Fitting a minibinder to a deazaflavin-dependent oxidoreductase

A surface that mixes aromatic rings with charged side chains poses an awkward chemical problem. The rings favor a nonpolar cover, while the charges are costly to pull out of water without a partner. Our target, a nitroreductase family deazaflavin-dependent oxidoreductase from Anaerolineae, presents such a surface to an 80-residue minibinder.

Target: MEDRSEIPFLYLTTTGWKSGQPHQIEIWFTALEDCFYIIAERGEKTHWVQNVRRQPAITFRVGEQMFKGTARMVEAEQEPQLHRQIQALSEAKYGWGDGLVVELKPKQKV

Starting binder: NNKAKKEAKKKFRESVRARAAKLVKMAKNGTITKKQAILMLITLLRQYIFETRDDPDGDPEEDYQLIIIIILLIIYLLLQ

Backbone model:
Amino acid sequence: MEDRSEIPFLYLTTTGWKSGQPHQIEIWFTALEDCFYIIAERGEKTHWVQNVRRQPAITFRVGEQMFKGTARMVEAEQEPQLHRQIQALSEAKYGWGDGLVVELKPKQKV
Amino acid sequence: NNKAKKEAKKKFRESVRARAAKLVKMAKNGTITKKQAILMLITLLRQYIFETRDDPDGDPEEDYQLIIIIILLIIYLLLQ
Repeated sequence: MEDRSEIPFLYLTTTGWKSGQPHQIEIWFTALEDCFYIIAERGEKTHWVQNVRRQPAITFRVGEQMFKGTARMVEAEQEPQLHRQIQALSEAKYGWGDGLVVELKPKQKV
Repeated sequence: NNKAKKEAKKKFRESVRARAAKLVKMAKNGTITKKQAILMLITLLRQYIFETRDDPDGDPEEDYQLIIIIILLIIYLLLQ
């Protein structure tokens, strides 16, 4: 986990809300404390955001480590400090950080 | 409204192109390594393809052009 700044992407597996089938995406991410954060530029129109809304239980991989965990939205009005931190981390890592912030909280290493 | 949906898709393509250009700029100015930029560009490309596959409001010719641009940016970085 300590070397996460050099890993450029995370693999997120969600359950398709229409199909019920697993969908894996490769996506930019940042880490803060014990959690991982991803950003959807298209917000609620984003397919994986819709999947997460319906089924917050997800699996994701960072480097060689697989996790089971939960996803939740980080709203700027409710968590302004965290939201600003994540946008700043993403801006530093990728030159971009504008969009809907989603927290991936690991519950179990797989 | 078909016009609004097409304009939204156009803006999305423009945003993705800008994000790709920013990664190349960051690699050239030393903010990130060339290797990191290439990997991030590959991820951006895969995300774009995933987000736009099977989209009835898409524009396959414009999508193809954007994909080629990102691939050319990756090749540019590899040749530096």

Every structure and outcome here comes from a model's predictions, not from experiment. Each round makes swaps in the incumbent, the best binder so far, and is judged against it. The starting binder has no reliable placement on the target, so its contacts are unknown.

Problem: Round 1 makes L23Y in the binder's first helix, with L39F and E51R in the second. Which way does predicted binding move?

Solution: Downward. With two added rings and a reversed charge, the binder still finds no dependable pose, so contacts cannot explain the decline.

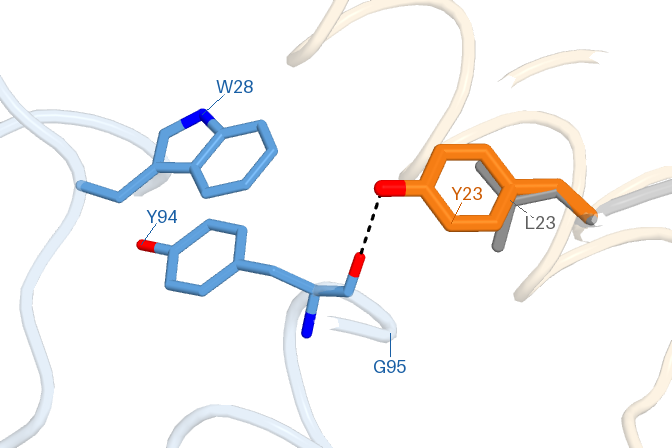
L23Y near target W28, Y94 and G95, with the old binder laid onto the new pose, the old side chain gray, the new one orange and target residues blue. Throughout, dashed lines are the polar contacts of just the one model drawn; some don't hold up in repeat predictions, and the text doesn't count them.

Problem: Round 2 makes S15T and K22E in the first helix. Do they help or hurt?

Solution: They are predicted to hurt, and the pose stays uncertain. Threonine suits helices rather poorly and glutamate reverses a charge, but neither can be singled out.

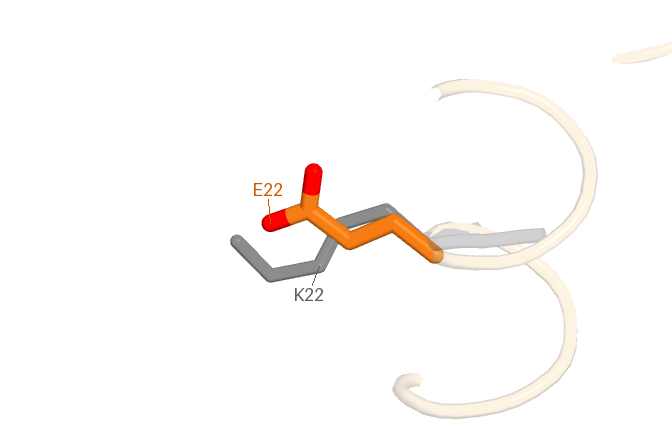
K22E, with the old binder laid onto the new pose and no target residue close enough to draw.

Problem: Round 3 tries M26W alone, in the first helix. Is it positive, negative or null for predicted affinity?

Solution: Negative, the model suggests. A rigid ring may fit less easily than flexible methionine, though there is no trustworthy pose to check.

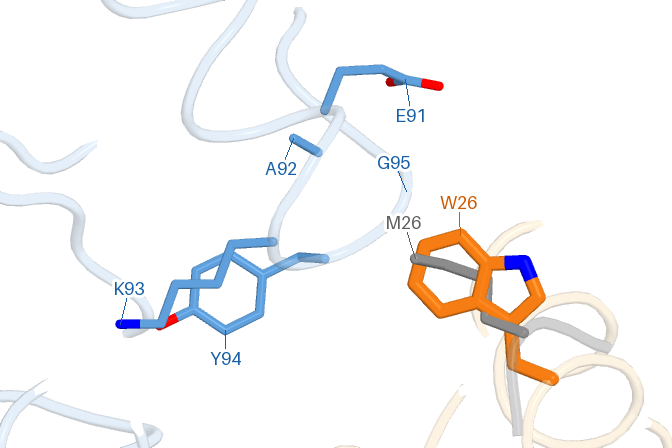
M26W beside target residues E91 through G95.

Problem: Round 4 pairs L39I with M40G in the second helix. Is predicted binding stronger or weaker?

Solution: Weaker in the model, with placement still unresolved. Glycine removes a nonpolar side chain and can loosen a helix, which is one possible cause.

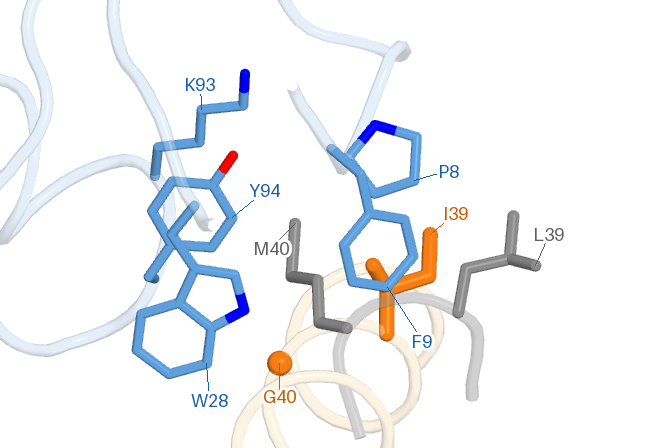
M40G and L39I near target P8, F9, W28, K93 and Y94.

Problem: Round 5 makes R53Y in the loop after the second helix. Is it predicted to bind less well than the incumbent?

Solution: No, far better binding is predicted, and this becomes the incumbent. The binder now has a credible pose, with its first two helices against the target. Y53 itself makes no lasting contact, so the interface does not explain the gain. An indirect effect on the binder's shape is possible.

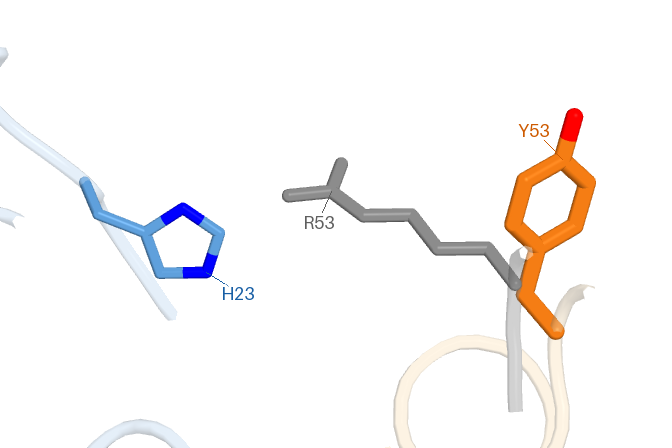
R53Y with target H23.

Problem: Round 6 combines V16H, M40V and F50Q. Binder V16 grazes target E41, and F50 rests on target H23. Binder M40 lies against target P8, W28 and Y94, with a backbone hydrogen bond to W28. Good idea or bad idea?

Solution: Bad idea: predicted binding drops sharply and the pose becomes unreliable. Valine may lack methionine's reach into this ring-lined patch, though the other swaps could also be responsible.

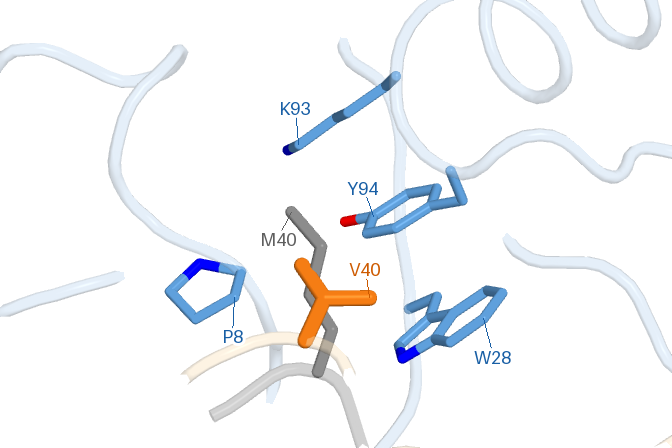
M40V among target P8, W28, K93 and Y94.

Problem: Round 7 makes Q36H, M40N and F50Q. Binder Q36 brushes target S5 and E6, while M40 and F50 sit as before. In which direction does predicted binding go?

Solution: Steeply downward, again without a clear pose. Polar amides probably cover target rings less well than methionine and phenylalanine do. F50Q recurs from the previous round, so position 40 cannot take the blame alone.

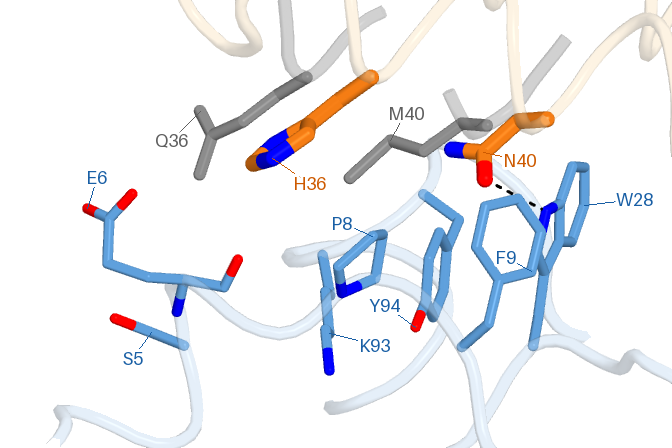
M40N and Q36H near target S5, E6, P8, F9, W28, K93 and Y94.

Problem: Round 8 makes R19Y and F50E. Binder R19 lies on target W28 and W96 and forms a salt bridge with E41, while F50 meets target H23. Help or hurt?

Solution: They hurt badly in the prediction, and the pose dissolves. Arginine can both lie against rings and pair with an acid, whereas tyrosine lacks the charge. The new charge at position 50 may also contribute.

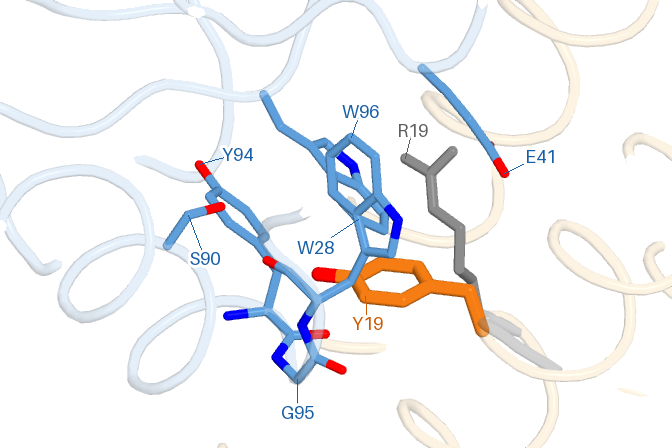
R19Y near target W28, E41, Y94 and W96, with the variant laid onto the earlier design's pose.

Problem: Round 9 makes K9R, F12R and F50D. Binder K9 sits near the like-charged target R42, F12 leans on target E41 and R42, and F50 on H23. Positive, negative or null?

Solution: Strongly negative, by the prediction, with no settled pose. More positive charge beside target R42 could repel it, and position 50 again turns polar.

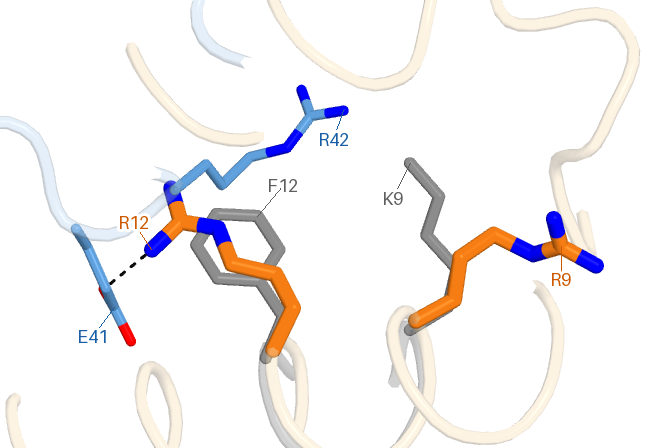
F12R and K9R with target E41 and R42.

Problem: Round 10 makes A8E and I42G. Binder A8, in the first helix, has no regular partner, and I42, in the second, skims target E26. Stronger or weaker?

Solution: Stronger, as modelled, and both swaps enter the incumbent. Binder E8 forms salt bridges with target R42 and K45, K9 now rests against R42, and G42 still only skims E26. An acid facing a basic loop is the likely benefit, although it is not tested alone.

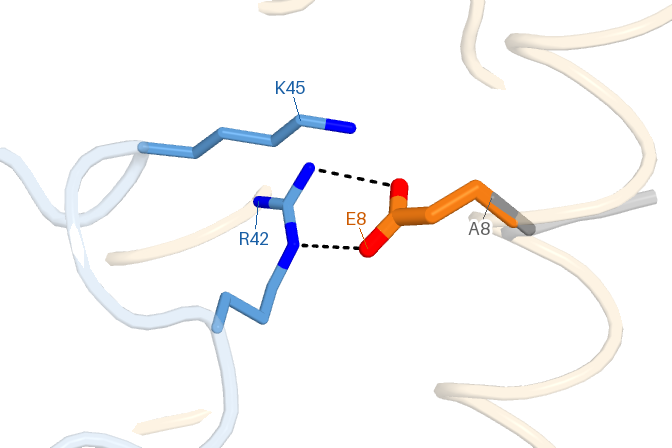
A8E with target R42 and K45.

Problem: Round 11 makes E8Y, L23M and R46M. Binder E8 pairs with target R42 and K45, L23 lies on target W28 and Y94, and R46 forms a salt bridge with target E26. Is predicted binding weaker than the incumbent's?

Solution: Yes, predicted binding is much weaker, and no firm pose survives. Losing charge pairs on both helices is a plausible cause, with L23M's share unknown.

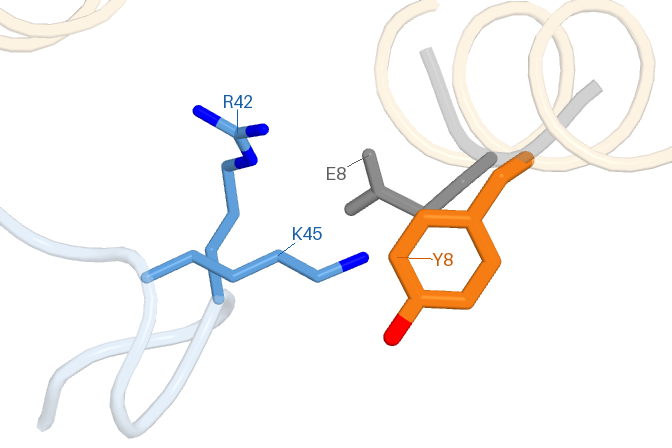
E8Y near target R42 and K45, with the variant laid onto the earlier design's pose.

Problem: Round 12 tries R46H alone, replacing the arginine that lies along target E26 and pairs with its charge. Good idea or bad?

Solution: Bad, with a large predicted drop. Binder H46 still touches target E26 and hydrogen bonds to its backbone, but the salt bridge is gone. Short, mostly neutral histidine seems a poor substitute for a long, positive side chain.

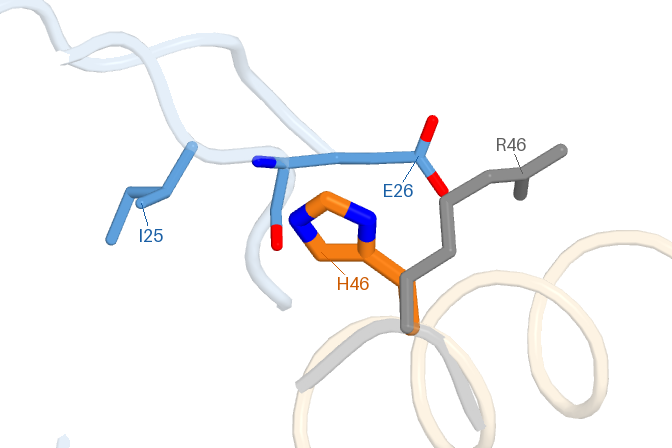
R46H with target I25 and E26.

Problem: Round 13 makes F12Y, R46K and F50L. Binder F12 leans on target E41 and R42, R46 pairs with target E26, and F50 now rests on target I25. Which way does predicted binding shift?

Solution: Upward, and all three are carried forward. Y12, K46 and L50 keep those contacts, and binder E51 gains packing against target R42. Each swap preserves a chemical character (aromatic, positive or nonpolar), perhaps with a better fit, but the credit cannot be divided.

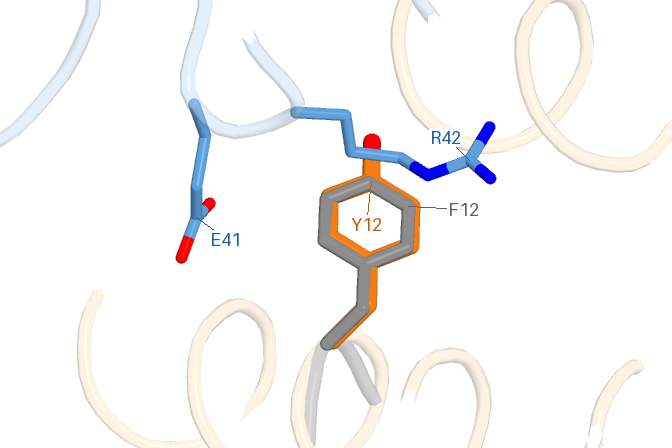
F12Y with target E41 and R42.

Problem: Round 14 makes Y12L and Q36L. Binder Y12 covers target E41 and R42, while Q36 lightly meets target S5 and E6. Do these help or hurt?

Solution: They hurt predicted binding severely, leaving the pose in doubt. Leucine may be unable to replace a flat ring against those long side chains, though Q36L could matter too.

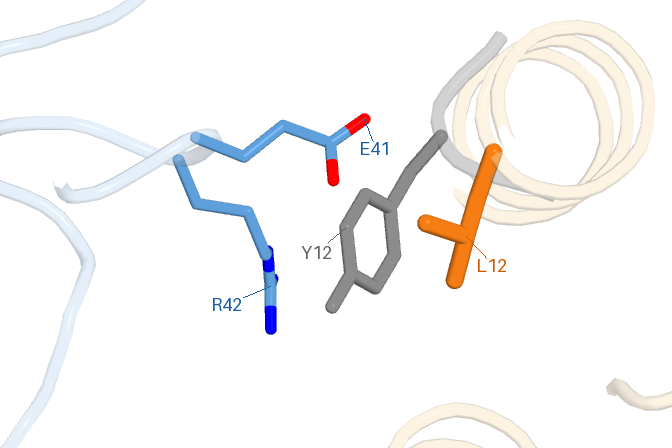
Y12L with target E41 and R42.

Problem: Round 15 makes K34R and L39Q in the second helix. Binder K34 has no consistent target contact, and L39 sits on target P8. How do they rate for predicted affinity?

Solution: Null, most likely, so the incumbent stays. Binder R34 remains without a partner, and Q39 still sits on target P8.

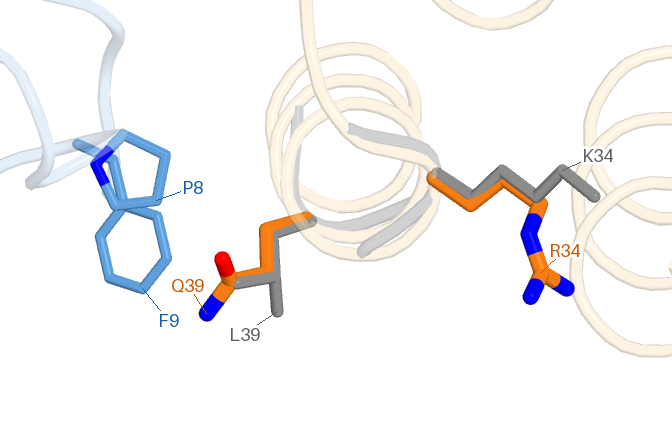
L39Q and K34R with target P8 and F9.

Problem: Round 16 tries L39Q alone, at that same contact with target P8. Stronger or weaker?

Solution: Neither; the prediction is about equal, and the swap is not kept. Glutamine maintains the contact, suggesting that this spot does not need a fully nonpolar side chain.

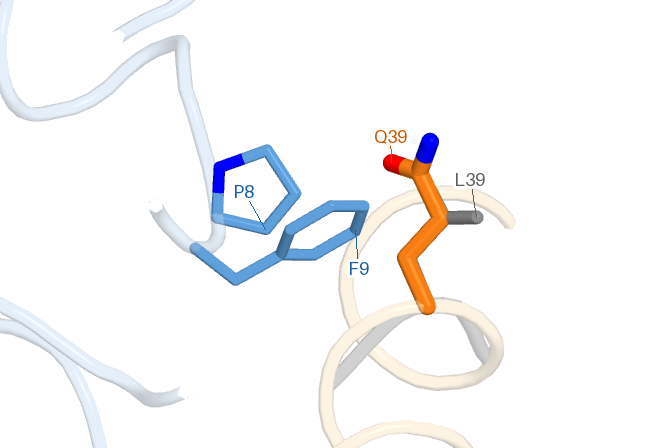
L39Q with target P8 and F9.

Problem: Round 17 makes Q65I in the third helix, where the glutamine has no stable target contact. Is this variant predicted to bind less well than the incumbent?

Solution: No, comparable binding is predicted, and the incumbent stands. Isoleucine does not engage the target either, which probably explains the indifference.

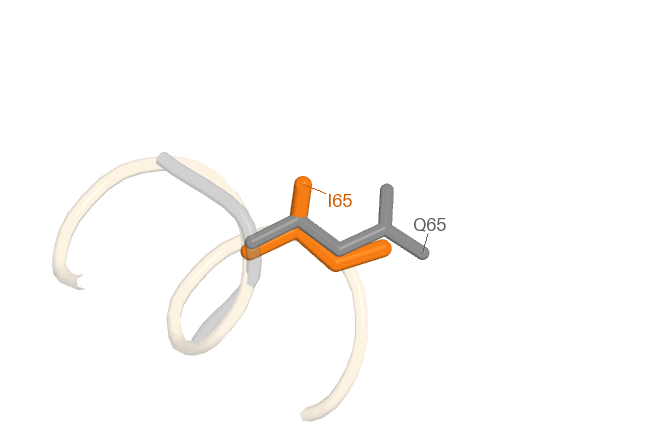
Q65I, with no target residue close enough to draw.

Problem: Round 18 makes S15R, replacing a binder serine that hydrogen bonds to target E41. Good idea or bad idea?

Solution: Bad idea, as predicted binding falls a long way. Binder R15 lies against target E41 and even forms a salt bridge with it, so the contacts alone do not explain this. Arginine may crowd the site or compete with binder R19 for the same acid.

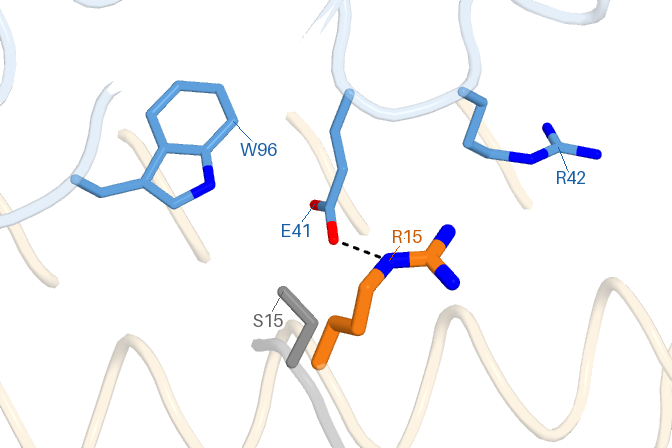
S15R with target E41, R42 and W96.

Problem: Round 19 makes E8M, I32F and L39A. Binder E8 at this stage pairs with target R42, the loop residue I32 grazes target K93, and L39 sits on target P8. Where does predicted binding head?

Solution: Far downward. Binder M8 only brushes target K45, F32 settles on K93, and A39 meets F9. Binder K22 gains a salt bridge with target E91, but L23 leaves target Y94, L44 leaves W28, and M40 loses its backbone hydrogen bond to W28. The new contacts apparently cannot repay these losses and the broken pair with R42.

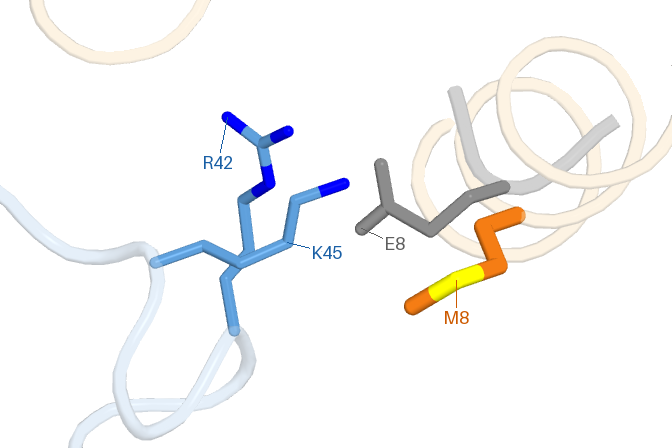
E8M with target R42 and K45.

The best design is the round 13 incumbent, carrying A8E, F12Y, I42G, R46K, F50L and R53Y. It has a confidently modelled interface and is predicted to bind far better than the start.

Final binder: NNKAKKEEKKKYRESVRARAAKLVKMAKNGTITKKQAILMLGTLLKQYILETYDDPDGDPEEDYQLIIIIILLIIYLLLQ

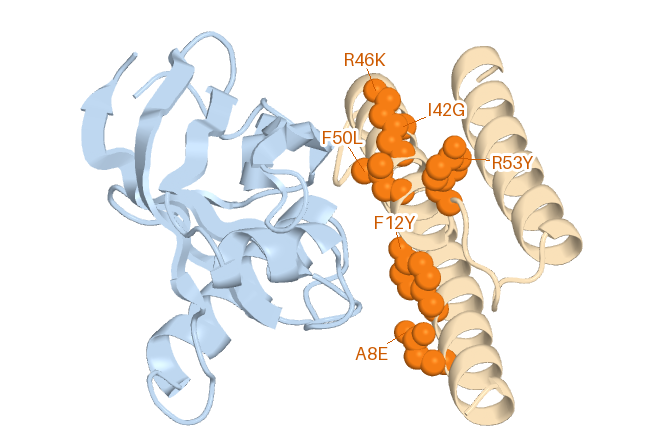
The final complex, with the target pale blue, the binder pale orange and the side chains that differ from the start as orange spheres.

The predictions favor a nonpolar center bordered by matched charges. Binder L23, M26, M40 and L44 cover the target patch around W28 and Y94, while R19 lies on W28 and W96 and pairs with E41. Around the target's E41 and R42, the favored design offers acids at binder positions 8 and 51, an aromatic ring at 12 and a small hydrogen-bonding serine at 15. Along the target's I25 to I27 strand, it offers hydrogen bonds from binder T43 and Q47, a long positive side chain at 46 and a nonpolar one at 50. Tyrosine at 53 is also favored, for unclear reasons.

The clearest things to avoid, by these predictions, are arginine at binder position 15 and histidine at 46. Shortening M40, making position 50 polar, or removing the ring at 12 or the charge at 8 or 19 also looks risky, though each is tried only alongside other swaps.